The starting design was a 70-residue minibinder set against the strands and loops of a ricin-type beta-trefoil lectin domain-containing protein from Saccharopolyspora. Every structure and every change in binding described here was computed, not measured.

Target sequence: MAPLTTWLRALPVVPMLLAATAGVAAAQQGEVEIRTFAGKCADVSASSTADDVALIQYSCNDQPNQRFDIVQVGPDLVEIRTFAGKCLDVRGASSADLAPIVQFSCNGQDNQAFRIAGVGSGLVEIRTVSGKCLDVRGAAPADLTPIVQFSCNGQDNQLFRIV

Starting binder: MSKREPGQAFTPEENELGEKVLKLYKSPELTQEERVAAVFFYMYLLDRGRTDVTEETMREVFEEYLEENR

In silico complex, binder last:
């Protein structure tokens, strides 16, 4: 049996991703969707590969800009990599509420590292370096709703499923 | 902590604004770069309470935003 890829041997905090069969069909290794409280998906807007592209909530459509690769970079730390080979990033390394989450070239900085904390029932909080949470802004269920950093408050719009 | 909800929930006016900006975002005439900017434009409007922007004025306000944020 072929071993898992190098980063899968370090196993991210999420379950190992398997395409429908375990026959080392490596094309789906490390690809996940991040589902919101509204049953929608985290989405790199406009399918852009550029830096400084906002992360939004959008109806799930199985496109690459809605798939992420969670890569362990420390004991409780992950990078969340985008379809463009870039990283989710707290814009400007801000510690403020409402700071946007964006796609940005991976640079190893703390504002590109997250903690994923299970809260039961398959739900997680995704925490930023400032000790805050990813948050679907305004608890809005609509497409285009920005995903931002916000003080953790336990509300559904700060809970995600990694599928 | 579930009981702390410090004004984060959108008002009906903010939700309506979101639907108007979504129409802009989906416009076939926008370039990819303009679609990226439209998301930041939506945040800009939310941050300033600009729920007054209508479908009729949306493009003009967006173009002003693009000019100011080059």
């Amino acid at each position: 049996m072929a071993p898992l890829t190098t980063w899968l041997r370090a196993l991210p905090v999420v379950p190992m991703l398997l395409a429908a069969t375990a026959g080392v069909a490596a094309a789906q290794q490390g690809e996940v969707e991040i589902r919101t409280f509204a049953g929608k998906c985290a989405d790199v807007s406009a399918s852009s590969t550029a830096d400084d592209v906002a992360l939004i909530q959008y109806s799930c459509n199985d496109q690459p800009n809605q798939r992420f690769d969670i890569v362990q970079v420390g004991p409780d730390l992950v990078e969340i990599r985008t379809f463009a080979g870039k990283c989710l990033d707290v814009r400007g390394a801000s510690s403020a509420d409402l700071a946007p989450i964006v796609q940005f070239s991976c640079n190893g900085q703390d504002n590109q590292a997250f903690r994923i904390a299970g809260v039961g029932s398959g739900l997680v909080e995704i925490r930023t370096v400032s000790g805050k949470c990813l948050d679907v802004r305004g608890a809005a269920p609509a497409d285009l709703t920005p995903i931002v950093q916000f003080s953790c408050n336990g509300q559904d719009n700060q809970l995600f499923r990694i599928v | 902590m579930s009981k702390r909800e410090p004004g984060q929930a959108f008002t009906p006016e903010e939700n309506e604004l979101g639907e108007k900006v979504l129409k802009l975002y989906k416009s076939p005439e926008l370039t990819q770069e303009e679609r990226v900017a439209a998301v930041f434009f939506y945040m800009y409007l939310l941050d300033r309470g600009r729920t007054d922007v209508t479908e009729e004025t949306m493009r003009e306000v967006f173009e002003e935003y693009l000019e100011e944020n080059r």

Binder helix 2 supplied most of the interface. At its near end, Q32 hydrogen-bonded to the backbone of target A46, and R35 lay against the same residue. In the middle, V36, V39 and F40 covered a patch that included target V53, A54, I56 and V102. Further along, Y42 and M43 met target P146, while L46 and D47 engaged target R137, the aspartate through a salt bridge.

From helix 1, binder V21, L22 and Y25 gathered around target L144. In the binder's N-terminal loop, Q8 reached target D135 and F150, and F10 lay along the target loop from R137 to A140. Each design was built on the current lead, meaning the best design up to that point, and compared with it.

For the binder carrying M43W, predicted association with the target was strongly disfavored relative to the starting design. The methionine in helix 2 had rested on target P100 and P146. Tryptophan kept P146 and reached R137 and V148, but left P100. Elsewhere, binder Q8 lost target D135 and F150, and binder F40 lost target D52. The rigid indole was probably too large for the spot and shifted the binder, so methionine stayed.

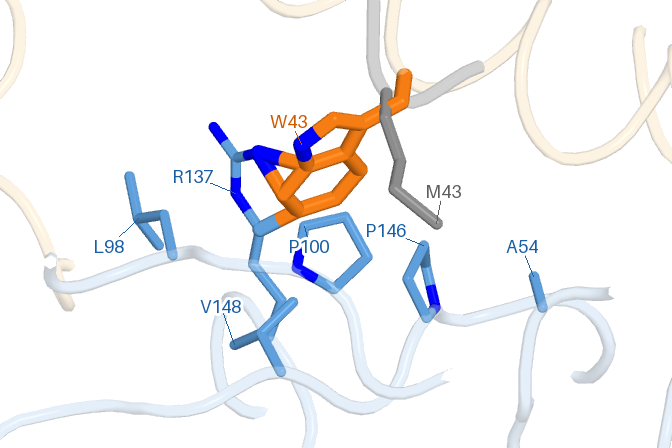
M43W beside target P100, R137, P146 and V148, with the old side chain in gray, the new one in orange and target residues in blue. These views use one predicted model apiece and draw its polar contacts as dashes; the description keeps to bonds found in a majority of the models.

Given Y42T, the model expected greatly diminished binding. This helix 2 tyrosine had lain across target L144 and P146, and the threonine design could not be placed on the target with confidence. A short, beta-branched side chain presumably could not cover the same nonpolar surface, and threonine is also a poorer fit for a helix.

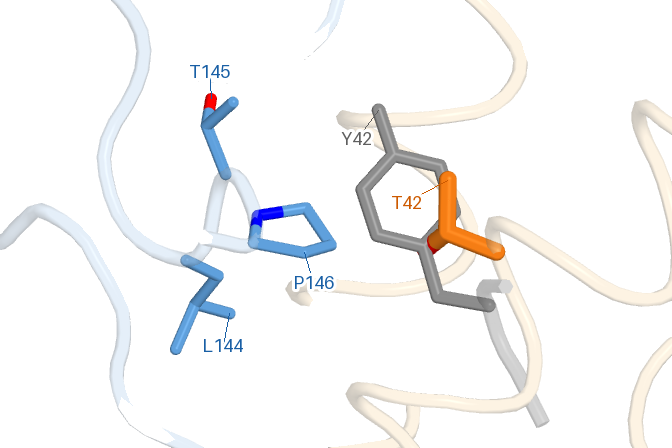
Y42T with target L144, T145 and P146.

Predicted binding after Q8R and R35H together was weaker. In the binder loop, arginine turned the hydrogen bond to target D135 into a salt bridge and stayed against F150. In helix 2, histidine still met target A46, although binder Q32 lost touch with target S48. An exposed salt bridge often gains little once the cost of shedding water is paid, which may apply here, but neither substitution was tested alone.

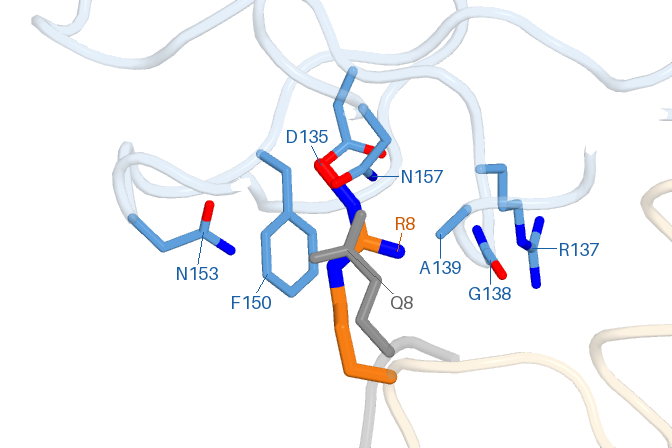
Q8R among target D135, R137, F150 and N153.

With E5Q, modelled association was favored over the starting design, and this became the current lead. The glutamate, in the binder loop, had only grazed target Q155, and the glutamine made no lasting contact. Removing a negative charge may have helped, but the contacts do not explain the gain.

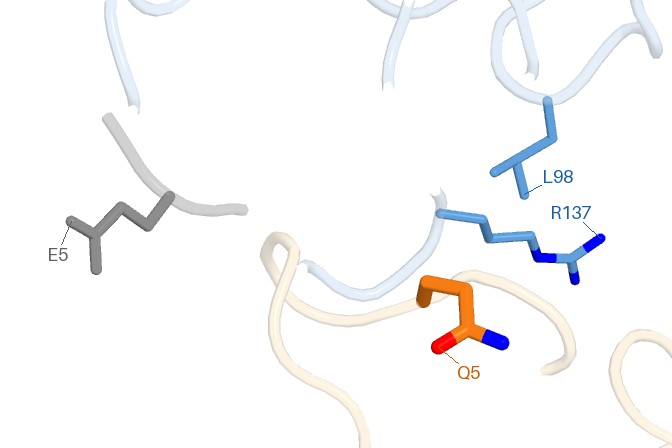
E5Q near target L98 and R137, with the old binder laid onto the new pose.

Given F10L and F40L, binding was expected to be diminished. In the loop, L10 kept the backbone hydrogen bond to target G138 and the contact with A140, but lost R137. In helix 2, F40 had spread over target D52, A54, R91 and V102, whereas leucine only brushed R91. Both leucines seem to have covered less surface than the rings they replaced, and the cost cannot be divided between them.

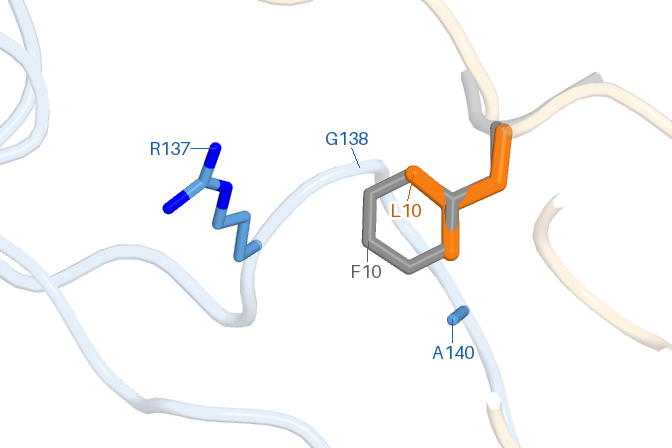
F10L alongside target R137, G138 and A140.

Computed binding after F40E was about the same, and the lead kept its phenylalanine. Glutamate gave up the ring's broad packing and formed a salt bridge with target R91, while binder V39 lost its contact with target A54. The charge pair apparently made up for the lost packing. That is plausible at a site where nonpolar side chains sit beside an arginine, offering two different kinds of interaction.

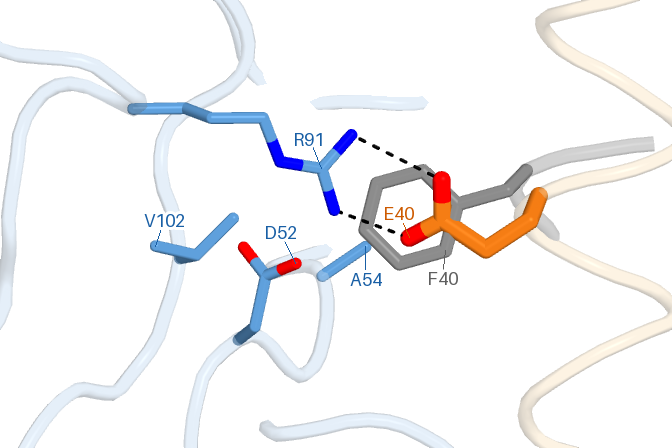
F40E with target D52, A54, R91 and V102.

For the design combining Y25E and M43V, predicted association was heavily disfavored relative to the current lead. Y25 in helix 1 had hydrogen-bonded to the backbone of target A46 and leaned on L144, while binder M43 had covered target P100 and P146. No reliable pose emerged for the new design. A charge beside target L144, a side chain too short for the prolines, or both could have been responsible.

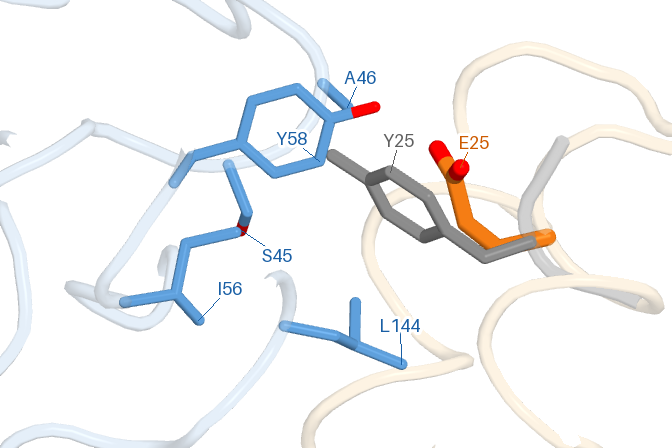
Y25E near target A46, Y58 and L144, with the variant laid onto the earlier design's pose.

Given M43I, the model expected improved binding, and the substitution joined E5Q in the lead. Isoleucine touched the same target residues as methionine, P100 and P146, so the gain did not come from a new partner. It is similar in size but has fewer rotatable bonds, and it may have filled the space with less loss of freedom and without the bulk of tryptophan.

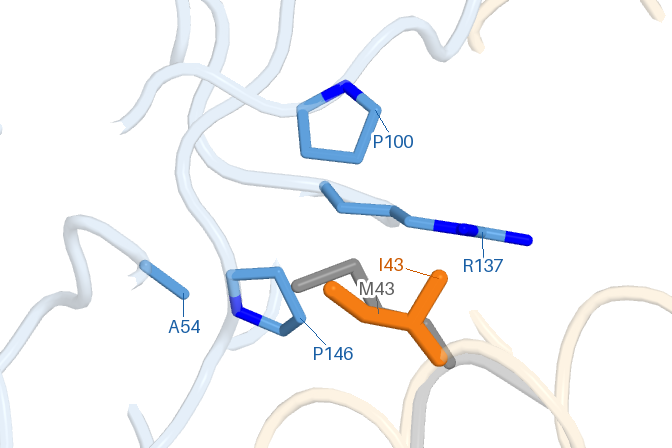
M43I with target A54, P100, R137 and P146.

Binding after V39F was predicted to be far weaker. The valine, in the middle of helix 2, had sat against target A54 and I56, and with phenylalanine the binder had no dependable placement. The helix probably ran too close to the target strand here to admit a ring, so extra hydrophobic surface would only have pushed the two apart.

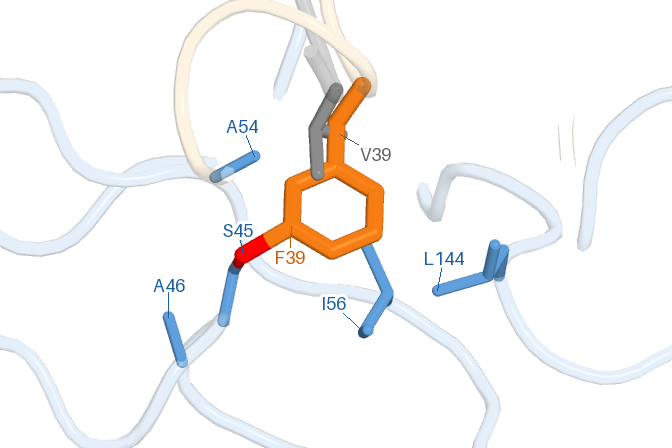
V39F among target A46, A54, I56 and L144.

For the binder carrying I43K, computed association was strongly disfavored. Isoleucine had packed against target P100 and P146, while the lysine design yielded no trustworthy pose. Proline rings offer a nonpolar surface and nothing to balance a positive charge, so burying lysine against them was likely costly. The nearby target R137 could have added repulsion.

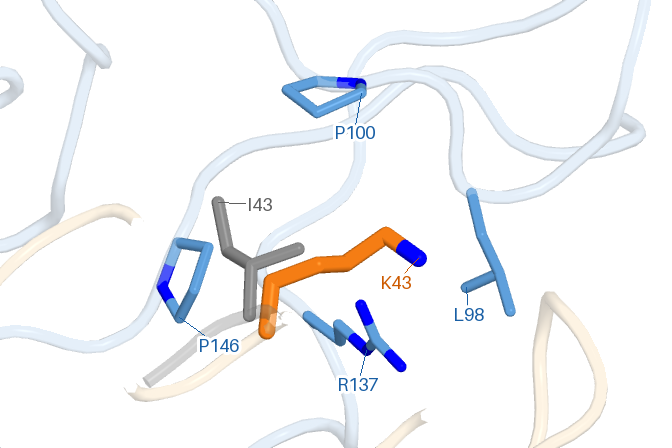
I43K near target P100, R137 and P146, with the variant superimposed on the earlier design's pose.

With R35E, the expectation was for sharply diminished binding. In the current lead this helix 2 arginine only skimmed target A46, and glutamate did the same, so direct contacts do not account for the drop. Reversing the charge may have mattered over a longer range, since the site includes acidic residues such as target D52.

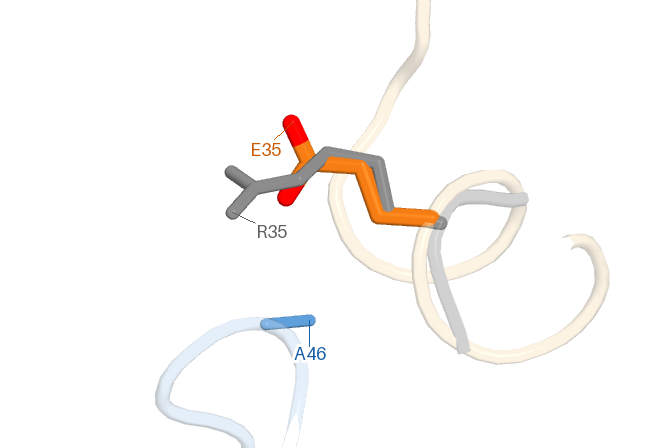
R35E next to target A46.

Modelled binding after L22F was essentially the same, so leucine was retained. The ring in helix 1 kept the contacts with target D143 and L144 and added Y58, and binder K26 gained a hydrogen bond to that same tyrosine. There appeared to be room for a larger side chain here, but additional contacts did not amount to a better design.

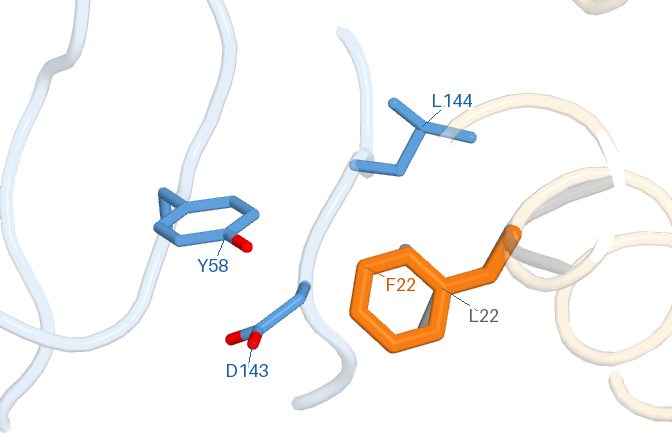
L22F with target Y58, D143 and L144.

For the design pairing A9L with I43V, predicted association fell far below that of the current lead. A9 in the binder loop had made only glancing contact with target G138, and binder I43 had covered target P100 and P146. The new design could not be positioned reliably. Valine is one carbon smaller than isoleucine and may have underfilled the site. Both designs containing it fared badly, but each carried another substitution, so the case against valine remained circumstantial.

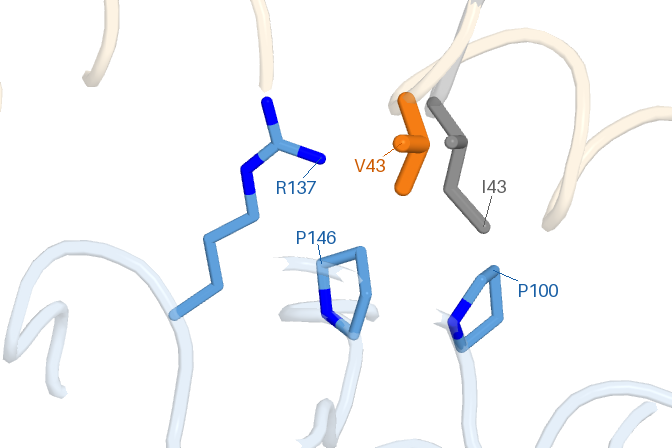
I43V near target P100, R137 and P146, with the variant overlaid on the earlier design's pose.

Given L22I, the model expected diminished binding. Both isomers touched target D143 and L144 from helix 1, so the contacts alone do not separate them. Because leucine and phenylalanine performed alike, shape is a likelier cause than size. Isoleucine branches right next to the backbone, which may have spoiled the fit around target L144 or within the binder.

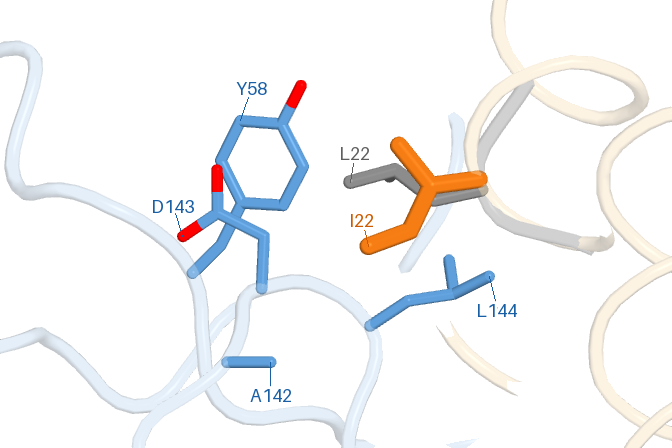
L22I beside target Y58, D143 and L144.

Predicted binding after G7S and Q8L, both in the binder loop, was weaker. Glycine had lightly touched target F150, and serine held no stable contact. Q8, which in this lead only grazed target G138, gave way to a leucine resting on F150. Binder Q32 also lost a hydrogen bond to the backbone of target S47. The loop may have needed glycine's flexibility or glutamine's polar tip, but the two effects were not separated.

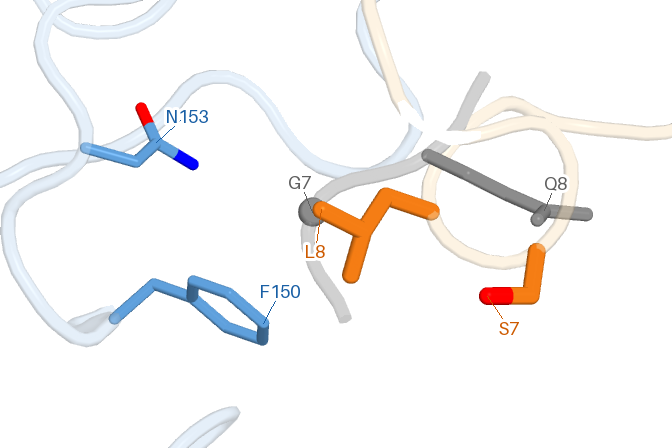
G7S and Q8L with target F150 and N153.

For the binder carrying Y25V, modelled association was strongly disfavored. Valine still reached target L144 from helix 1, but the hydrogen bond to the backbone of target A46 was gone. As a single substitution, this showed that position 25 mattered in its own right. Tyrosine probably suited it because the ring could cover a nonpolar side chain while holding a hydroxyl out to a different target loop.

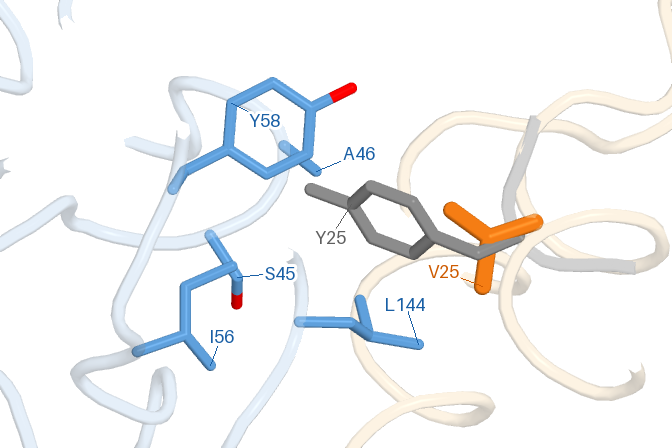
Y25V among target S45, A46, Y58 and L144.

Given A9E and K20A, binding was expected to improve, and both were carried forward. Glutamate in the loop brushed target G138 just as alanine had, and position 20 in helix 1 had no persistent target contact before or after. The new contacts appeared elsewhere: binder Q8 hydrogen-bonded to target N153, and binder L46 settled against target P146. The effect was probably indirect, perhaps through loop position, net charge or alanine's preference for helices, and neither substitution can take the credit alone.

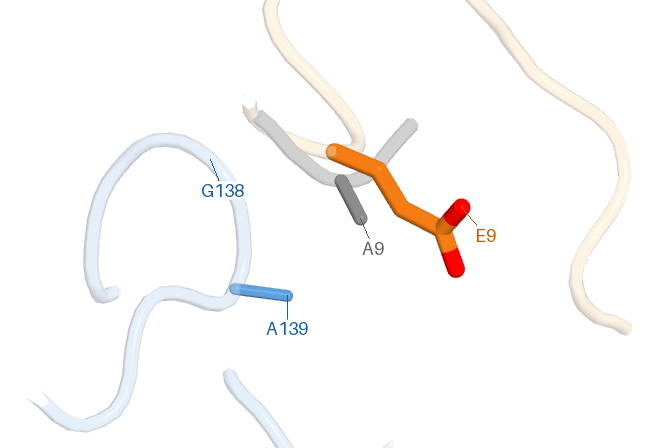
A9E beside target G138 and A139.

That design was the best overall. It carried E5Q, A9E, K20A and M43I, and its predicted binding was far better than that of the start, with a confidently modelled interface.

Final binder: MSKRQPGQEFTPEENELGEAVLKLYKSPELTQEERVAAVFFYIYLLDRGRTDVTEETMREVFEEYLEENR

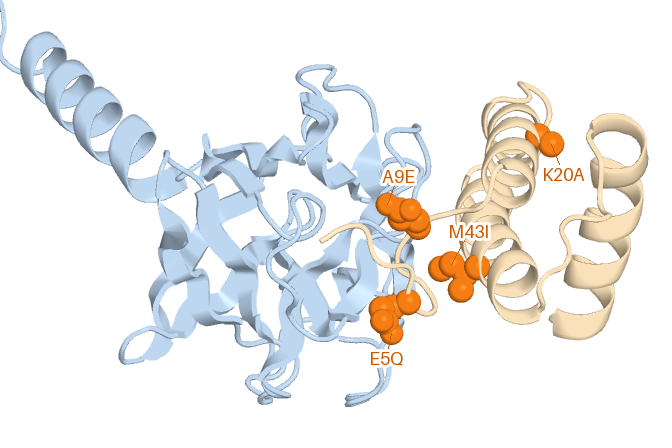
The whole final complex, with the target in pale blue, the binder in pale orange and the side chains changed by E5Q, A9E, K20A and M43I as orange spheres.

For this target, the predictions favor a closely fitted, mostly nonpolar face on helix 2. That means a small side chain like valine at binder position 39 against target A54 and I56, tyrosine at 42 across target L144 and P146, and a medium-sized hydrophobic residue at 43 on target P100 and P146, where isoleucine did best. From helix 1, they favor Y25, linking target L144 to the backbone of A46, and leucine or phenylalanine at 22. Binder position 40 can either pack with a ring or pair a glutamate with target R91.

Around that core, the best model held binder F10 against the target's G138 loop, with polar links from binder Q8 to target N153, binder Q32 to the backbone of target A46 and S47, and binder D47 to target R137, although none of these was tested alone. The predictions argue against large rings at binder positions 39 and 43, lysine at 43, short replacements for Y25 or Y42, isoleucine at 22 and glutamate at 35. They favor keeping changes in the core conservative and looking for further gains at positions that make little contact with the target.